# A two-helix minibinder for a cupin domain

The target is a cupin type-2 domain-containing protein from Actinomycetes, and the sequence may cover just one domain of it.

Target sequence: MTLEFATPAAGGPHFALPGKPVPFFLEAGEGERAHLFDQLFTVLLSGDETDGQFGVFTMEAPKGQAIPVHSHAAVHEIFYVLDGKVRVVVEDADGVRHDRLLTSGDFGYVPAGHLHTFRVESHRARTLGVNTGGFERFFAAAGERTDSRMPPATPVVPSPEQLGAAAREYRNDFRHDVRLLD

Starting binder, 66 residues: MSKKKRKLEKLLKEYKKQLKKKEKTFKKEIKKSGGNSEELKKTFNEFKSNMQFMIDFLESQLKKLK

The site includes the target's loop residues from Ala153 to Ser159 and a helical stretch bearing Pro160, Glu161, Leu163, Gly164 and Arg168. Phe37, Asp38, Pro68 and His176 lie in its other loops.

Nothing here is measured in a lab: every structure and every outcome is a computed prediction. Each round edits the best binder so far, called the reference, and is compared with it. Our first reference is the starting binder, which cannot be placed on the target with confidence, so we cannot say what its residues touch.

## The middle of helix 2

We begin with the binder's Phe53, in helix 2, which has no known partner. If we edit Phe53 to Trp, should we expect the binder to improve? No, expect no meaningful change. Tryptophan offers a larger aromatic surface, but the binder's placement is still uncertain, and we keep the reference.

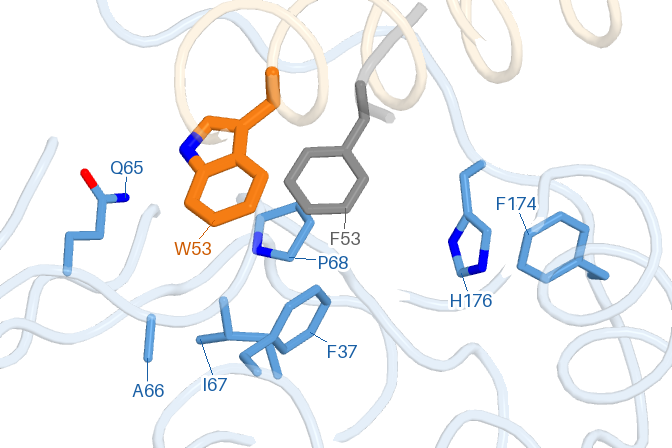
Phe53 to Trp near the target's Phe37, Pro68 and His176, with the old side chain in gray, the new one in orange and target residues in blue. In every panel, a dashed line is a polar contact in that particular model; the text goes by what most predictions agree on, which may be fewer bonds.

Asn50 sits about a turn earlier on the same helix, also without established contacts. Does Asn50 to Ser improve predicted binding? No, it is roughly neutral. The side chain becomes shorter and stays polar, no reliable pose appears, and the edit is dropped.

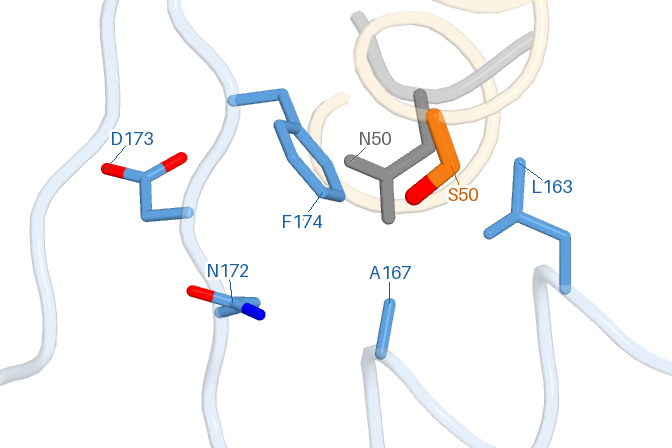
Asn50 to Ser, with the target's Leu163, Ala167 and Phe174.

Next comes Gln52, a polar residue of helix 2 whose partners are unknown. Is Gln52 to Tyr worth pursuing? Not for binding, which is predicted to stay about the same. A tyrosine can both stack and hydrogen bond, but there is no dependable pose in which to see it do either. Gln52 stays.

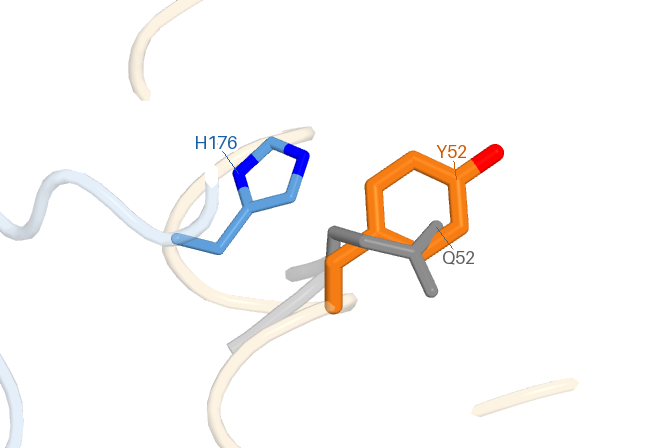
Gln52 to Tyr, with the target's His176.

## Helix 1 and the length of helix 2

Over on helix 1, the binder's Glu14 likewise has no contacts we can trust. What affinity change is expected for Glu14 to Val? None to speak of. Trading a negative charge for a small, branched hydrocarbon leaves the placement unresolved and the reference unchanged.

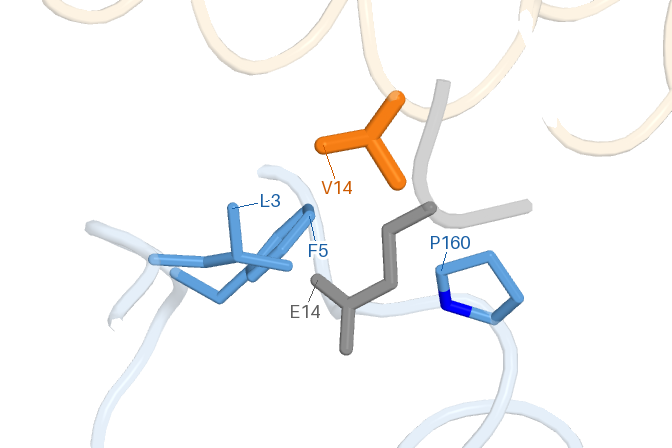
Glu14 to Val, with the target's Leu3, Phe5 and Pro160.

Back on helix 2, we have no partner to assign to Ser49. Should we expect Ser49 to Asn to help? No, the prediction hardly moves. The amide gives a longer reach for hydrogen bonds, yet the binder finds no definite seat, so we keep the serine.

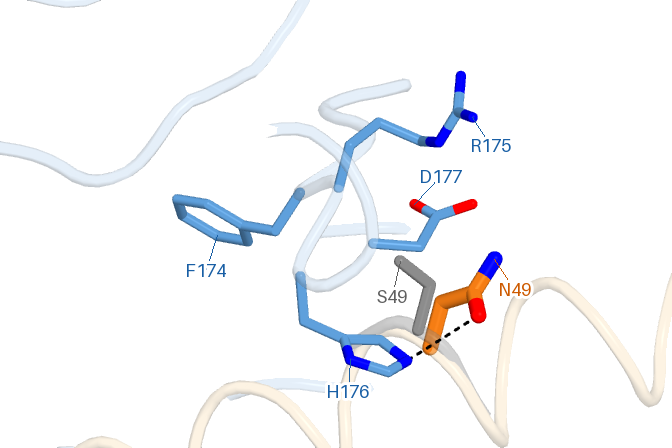
Ser49 to Asn, with the target's Phe174, Arg175, His176 and Asp177.

Consider the binder's Gln52 again, its contacts still unknown. Does Gln52 to Leu improve predicted binding? No, it comes out about level. Leucine is hydrophobic and well suited to helices, but the pose remains in doubt and the edit is set aside.

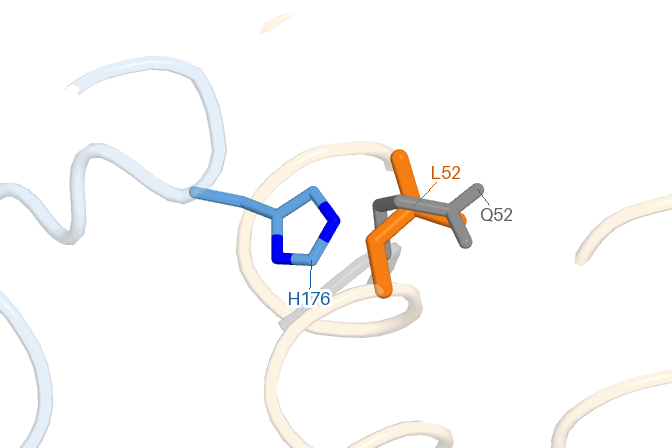
Gln52 to Leu, with the target's His176.

Now take two edits farther along helix 2, at residues with no established contacts. Is Asp56 to Gln together with Leu58 to Tyr worth pursuing? No, the pair is predicted to bind worse. One edit removes a charge and the other adds a bulky ring. With no trustworthy pose before or after, contacts cannot explain the decline or tell us which edit causes it. Neither is kept.

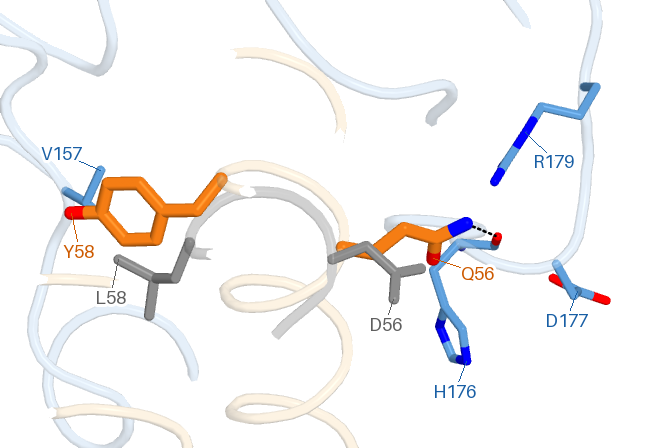
Leu58 to Tyr and Asp56 to Gln, with the target's Val157, His176, Asp177 and Arg179.

This round pairs Lys4, near the start of helix 1, with Asn50 in helix 2, neither with a known partner. What affinity change is expected for Lys4 to Met plus Asn50 to Val? Essentially none. Both positions turn hydrophobic without settling the binder on the target, and the reference stands.

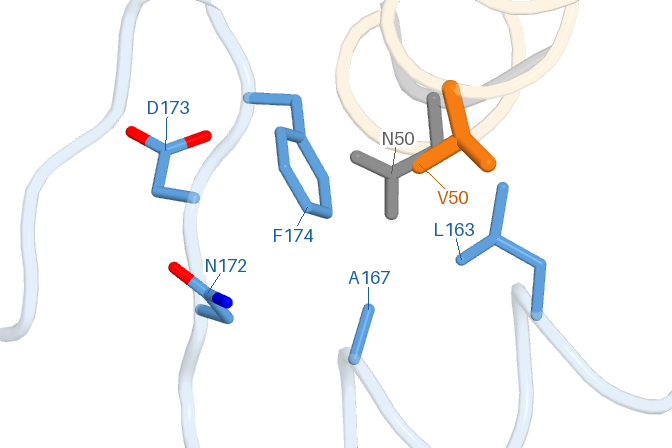
Asn50 to Val, with the target's Leu163, Ala167 and Phe174.

The binder's Gln52 comes up again, still unplaced. If we edit Gln52 to Asn, should we expect an improvement? No, expect much the same result, with no reliable pose, so glutamine remains. Aromatic, aliphatic and shorter polar replacements have all been neutral here. That says little about the position, since a binder without a settled pose may hide a side chain's preferences.

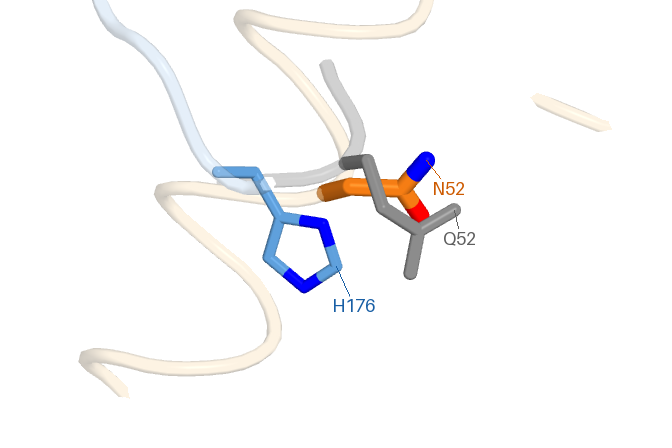
Gln52 to Asn, with the target's His176.

## Binder positions 51, 54 and 57

Met54 is a flexible hydrophobic residue in helix 2, with no contacts we can name. Does Met54 to Leu improve predicted binding? Yes, by a large margin, and this variant becomes the reference. The binder now has a confident pose, with Leu54 nestled against the target's Phe37, Pro158, Pro160 and Leu163. That patch is made of nonpolar rings and hydrocarbon. Methionine is nonpolar too, so the likely difference is shape: leucine's compact, forked end may fill the space more snugly, with less flexibility to give up on binding.

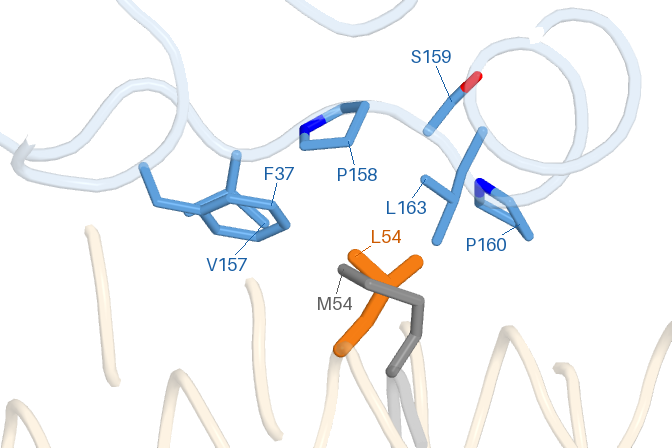
Met54 to Leu, with the target's Phe37, Pro158, Pro160 and Leu163.

One turn back along helix 2, Met51 rests on the target's Pro160. Is Met51 to Lys worth pursuing? No, it is predicted to bind far worse, and Met51 stays in the reference.

Lys51 still reaches Pro160, but the binder's Tyr15 loses that proline, its Gln52 leaves the target's His176, and its Phe53 leaves the target's Ile67. New contacts do not compensate: the binder's Asn50 hydrogen bonds to His176, Phe53 leans on that histidine, and Leu54 touches the target's Val157. Probably a charged group is costly so close to a nonpolar patch, where it would be partly cut off from water.

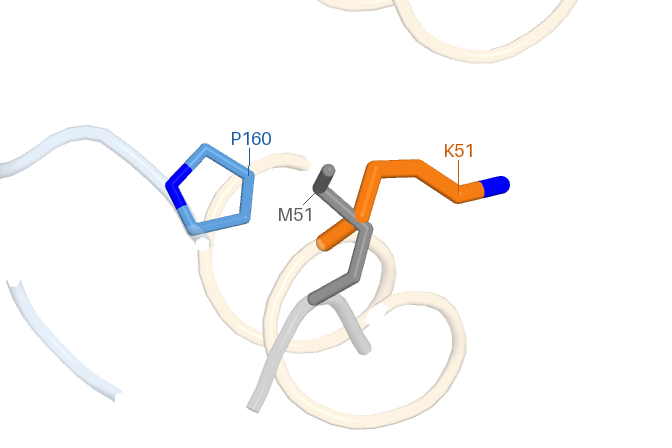
Met51 to Lys, with the target's Pro160.

Now pair Met51, on the target's Pro160, with Phe57, farther along helix 2, which lies against the target's Phe37, Asp38, Ala66, Pro155 and Val157. What affinity change is expected for Met51 to Ala plus Phe57 to Tyr? An increase. Both edits join Leu54 in the new reference.

Ala51 keeps the contact with Pro160. Tyr57 keeps Phe37, Pro155 and Val157 while giving up Asp38 and Ala66. On helix 1, the binder's Tyr15 now packs on the target's Pro158 and hydrogen bonds to the backbone of Val157 and Ser159. Some packing is lost, between the binder's Leu11, Gln52 and Phe53 and the target's Val157, His176 and Ile67, respectively. A small, uncharged residue at 51 may leave Tyr15 room to settle against the loop, but the edits come together, so neither can take the credit alone.

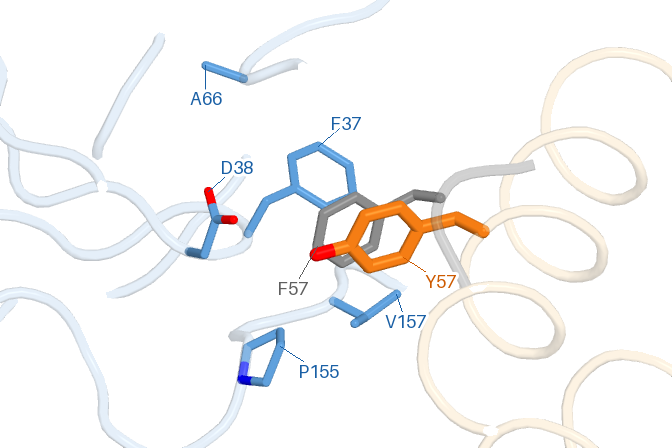
Phe57 to Tyr, with the target's Phe37, Asp38, Ala66, Pro155 and Val157.

## Around the target's Pro160, Leu163 and His176

In helix 2, Phe47 packs against the target's Pro160, while Ser49 just grazes its His176. If we introduce Phe47 to Ile and Ser49 to His, should we expect the binder to improve? No, expect a steep decline. Both edits are discarded.

Ile47 has no lasting contact with the target, and the binder's Tyr15 loses its hydrogen bond to the Val157 backbone. His49 does hydrogen bond to the target's Asp173 and the backbone of Phe174. The binder's Lys4 and Leu11 also pick up the target's Pro155 and Val157, and its Lys22 forms a salt bridge with Glu161. Aromatic rings pack well on proline, so losing Phe47 plausibly outweighs these gains, though His49 could also be pulling the binder out of position.

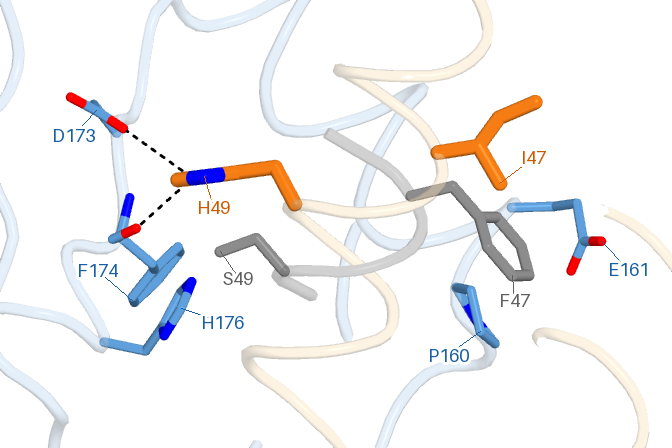
Ser49 to His and Phe47 to Ile, with the target's Pro160, Asp173, Phe174 and His176.

Ser33, in helix 1, makes no steady contact with the target. Asn50, in helix 2, touches the target's Leu163 and hydrogen bonds to its His176. Does Ser33 to Ala with Asn50 to His improve predicted binding? No, it is roughly neutral, and the reference holds. Ala33 stays clear of the target. His50 preserves the asparagine's interactions and adds the target's Gly164 and Phe174. Apparently either polar side chain can do this job, and touching more surface need not bring a gain.

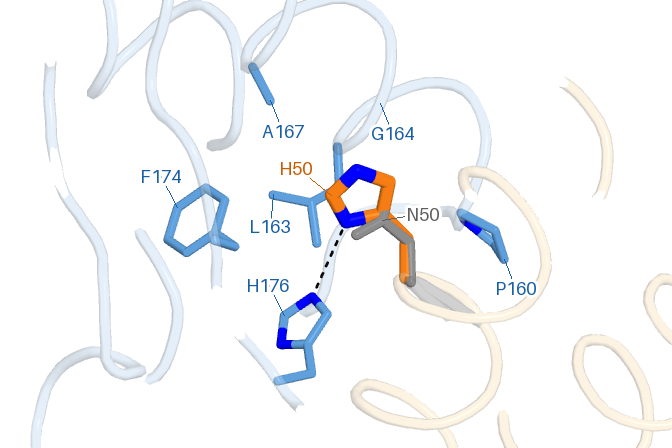
Asn50 to His, with the target's Leu163, Gly164, Phe174 and His176.

The binder's Glu46, in helix 2, forms a salt bridge with the target's Arg168, and Leu54 sits among the target's Phe37, Pro158, Pro160 and Leu163. Is Glu46 to Lys with Leu54 to Phe worth pursuing? No, predicted binding is much worse, and we keep neither edit.

The pose shifts. Lys46 pairs with the target's Asp173 instead, and Phe54 keeps Phe37 and Leu163 but trades the prolines for Val157. The binder's Phe47 leaves Pro160, Asn50 leaves Leu163, and Tyr15 loses its bond to the Val157 backbone. Helix 1 finds new partners, its Lys7, Leu11 and Glu14 meeting the target's Glu144, Ser159 and Pro160, respectively. The ring may be too bulky for leucine's place, and Arg168 may repel the lysine; this round cannot separate the two.

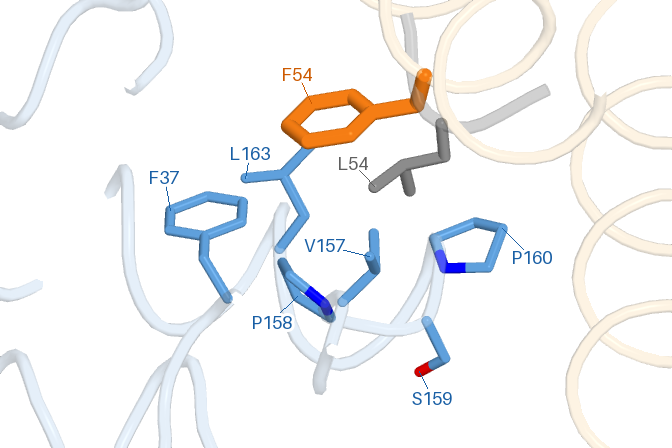
Leu54 to Phe, with the target's Phe37, Val157, Pro158, Pro160 and Leu163.

Leu8, in helix 1, touches the target's Thr154, and Leu54 occupies the same nonpolar patch as before. What affinity change is expected for Leu8 to Val plus Leu54 to Val? A large decrease, so both leucines stay.

Val8 meets the target's Pro155 instead. Val54 touches Val157 and Pro158 but no longer reaches Phe37, Pro160 or Leu163. The binder's Tyr15 loses its packing on Pro158 and its bond to the Val157 backbone. In exchange, the binder's Leu11 touches Val157, Lys22 pairs with the target's Glu161, and Asn50 hydrogen bonds to the Pro160 backbone. Valine is probably too short to span the patch, and it is less suited to helices than leucine, although the edit at position 8 may share the blame.

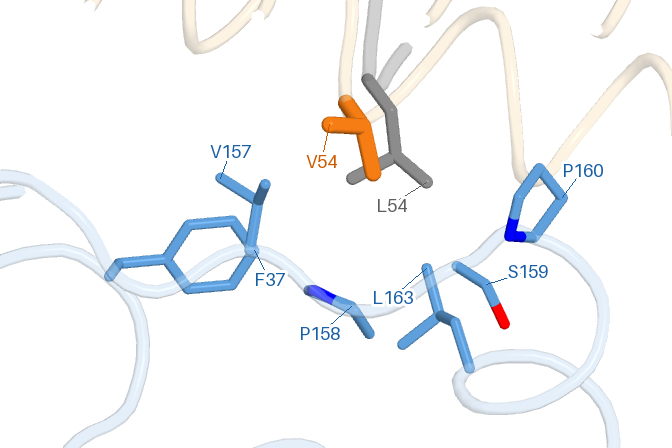
Leu54 to Val, with the target's Phe37, Val157, Pro158, Pro160 and Leu163.

## What this target wants

The best design carries Met54 to Leu, Met51 to Ala and Phe57 to Tyr. It has a confidently modelled interface and is predicted to bind far better than the starting binder.

Final binder: MSKKKRKLEKLLKEYKKQLKKKEKTFKKEIKKSGGNSEELKKTFNEFKSNAQFLIDYLESQLKKLK

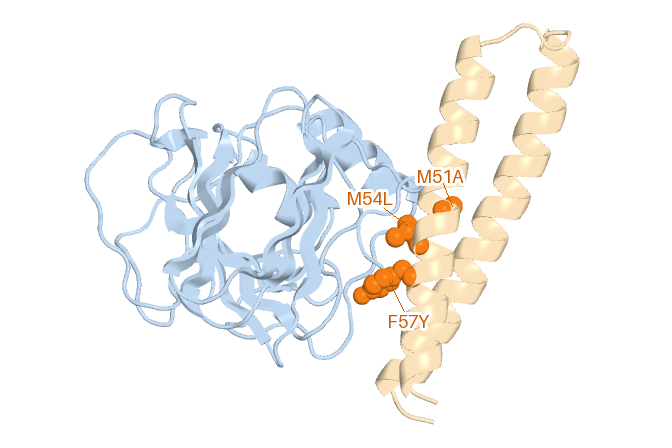
The whole final complex, with the target in pale blue, the binder in pale orange and the side chains that differ from the start as orange spheres.

Above all, the predictions favor leucine at binder position 54, fitted among the target's Phe37, Pro158, Pro160 and Leu163. This is the only gain traced to a single edit. Around it they favor nonpolar cover for the target's proline-rich stretch: an aromatic Phe47 and a small Ala51 on Pro160, and Tyr57 on Phe37, Pro155 and Val157. The support for Ala51 and Tyr57 is joint.

On helix 1, the favored design lays Tyr15 along the target's Pro158 to Pro160, with hydrogen bonds to the backbone from Val157 to Ser159. Its bond to Val157 disappears in every variant that falls far below this design. A polar residue at binder position 50, Asn or apparently His, reaches the target's His176, and the acidic Glu46 complements the target's Arg168.

Other contacts complete the modelled interface, though their individual worth is untested. The binder's Phe53 lies on the target's Phe37, Pro68 and His176, its Leu58 on Val157, its Gln61 on Pro155, and its Lys4 and Leu8 on Thr154.

The predictions argue against lysine at binder position 51 and methionine at 54. Less directly, because these edits come in pairs, they argue against a larger ring or a shorter branch at 54, removing the ring at 47, and reversing the charge at 46. New salt bridges and hydrogen bonds at the edges do not rescue variants that lose the close fit around the target's Pro160.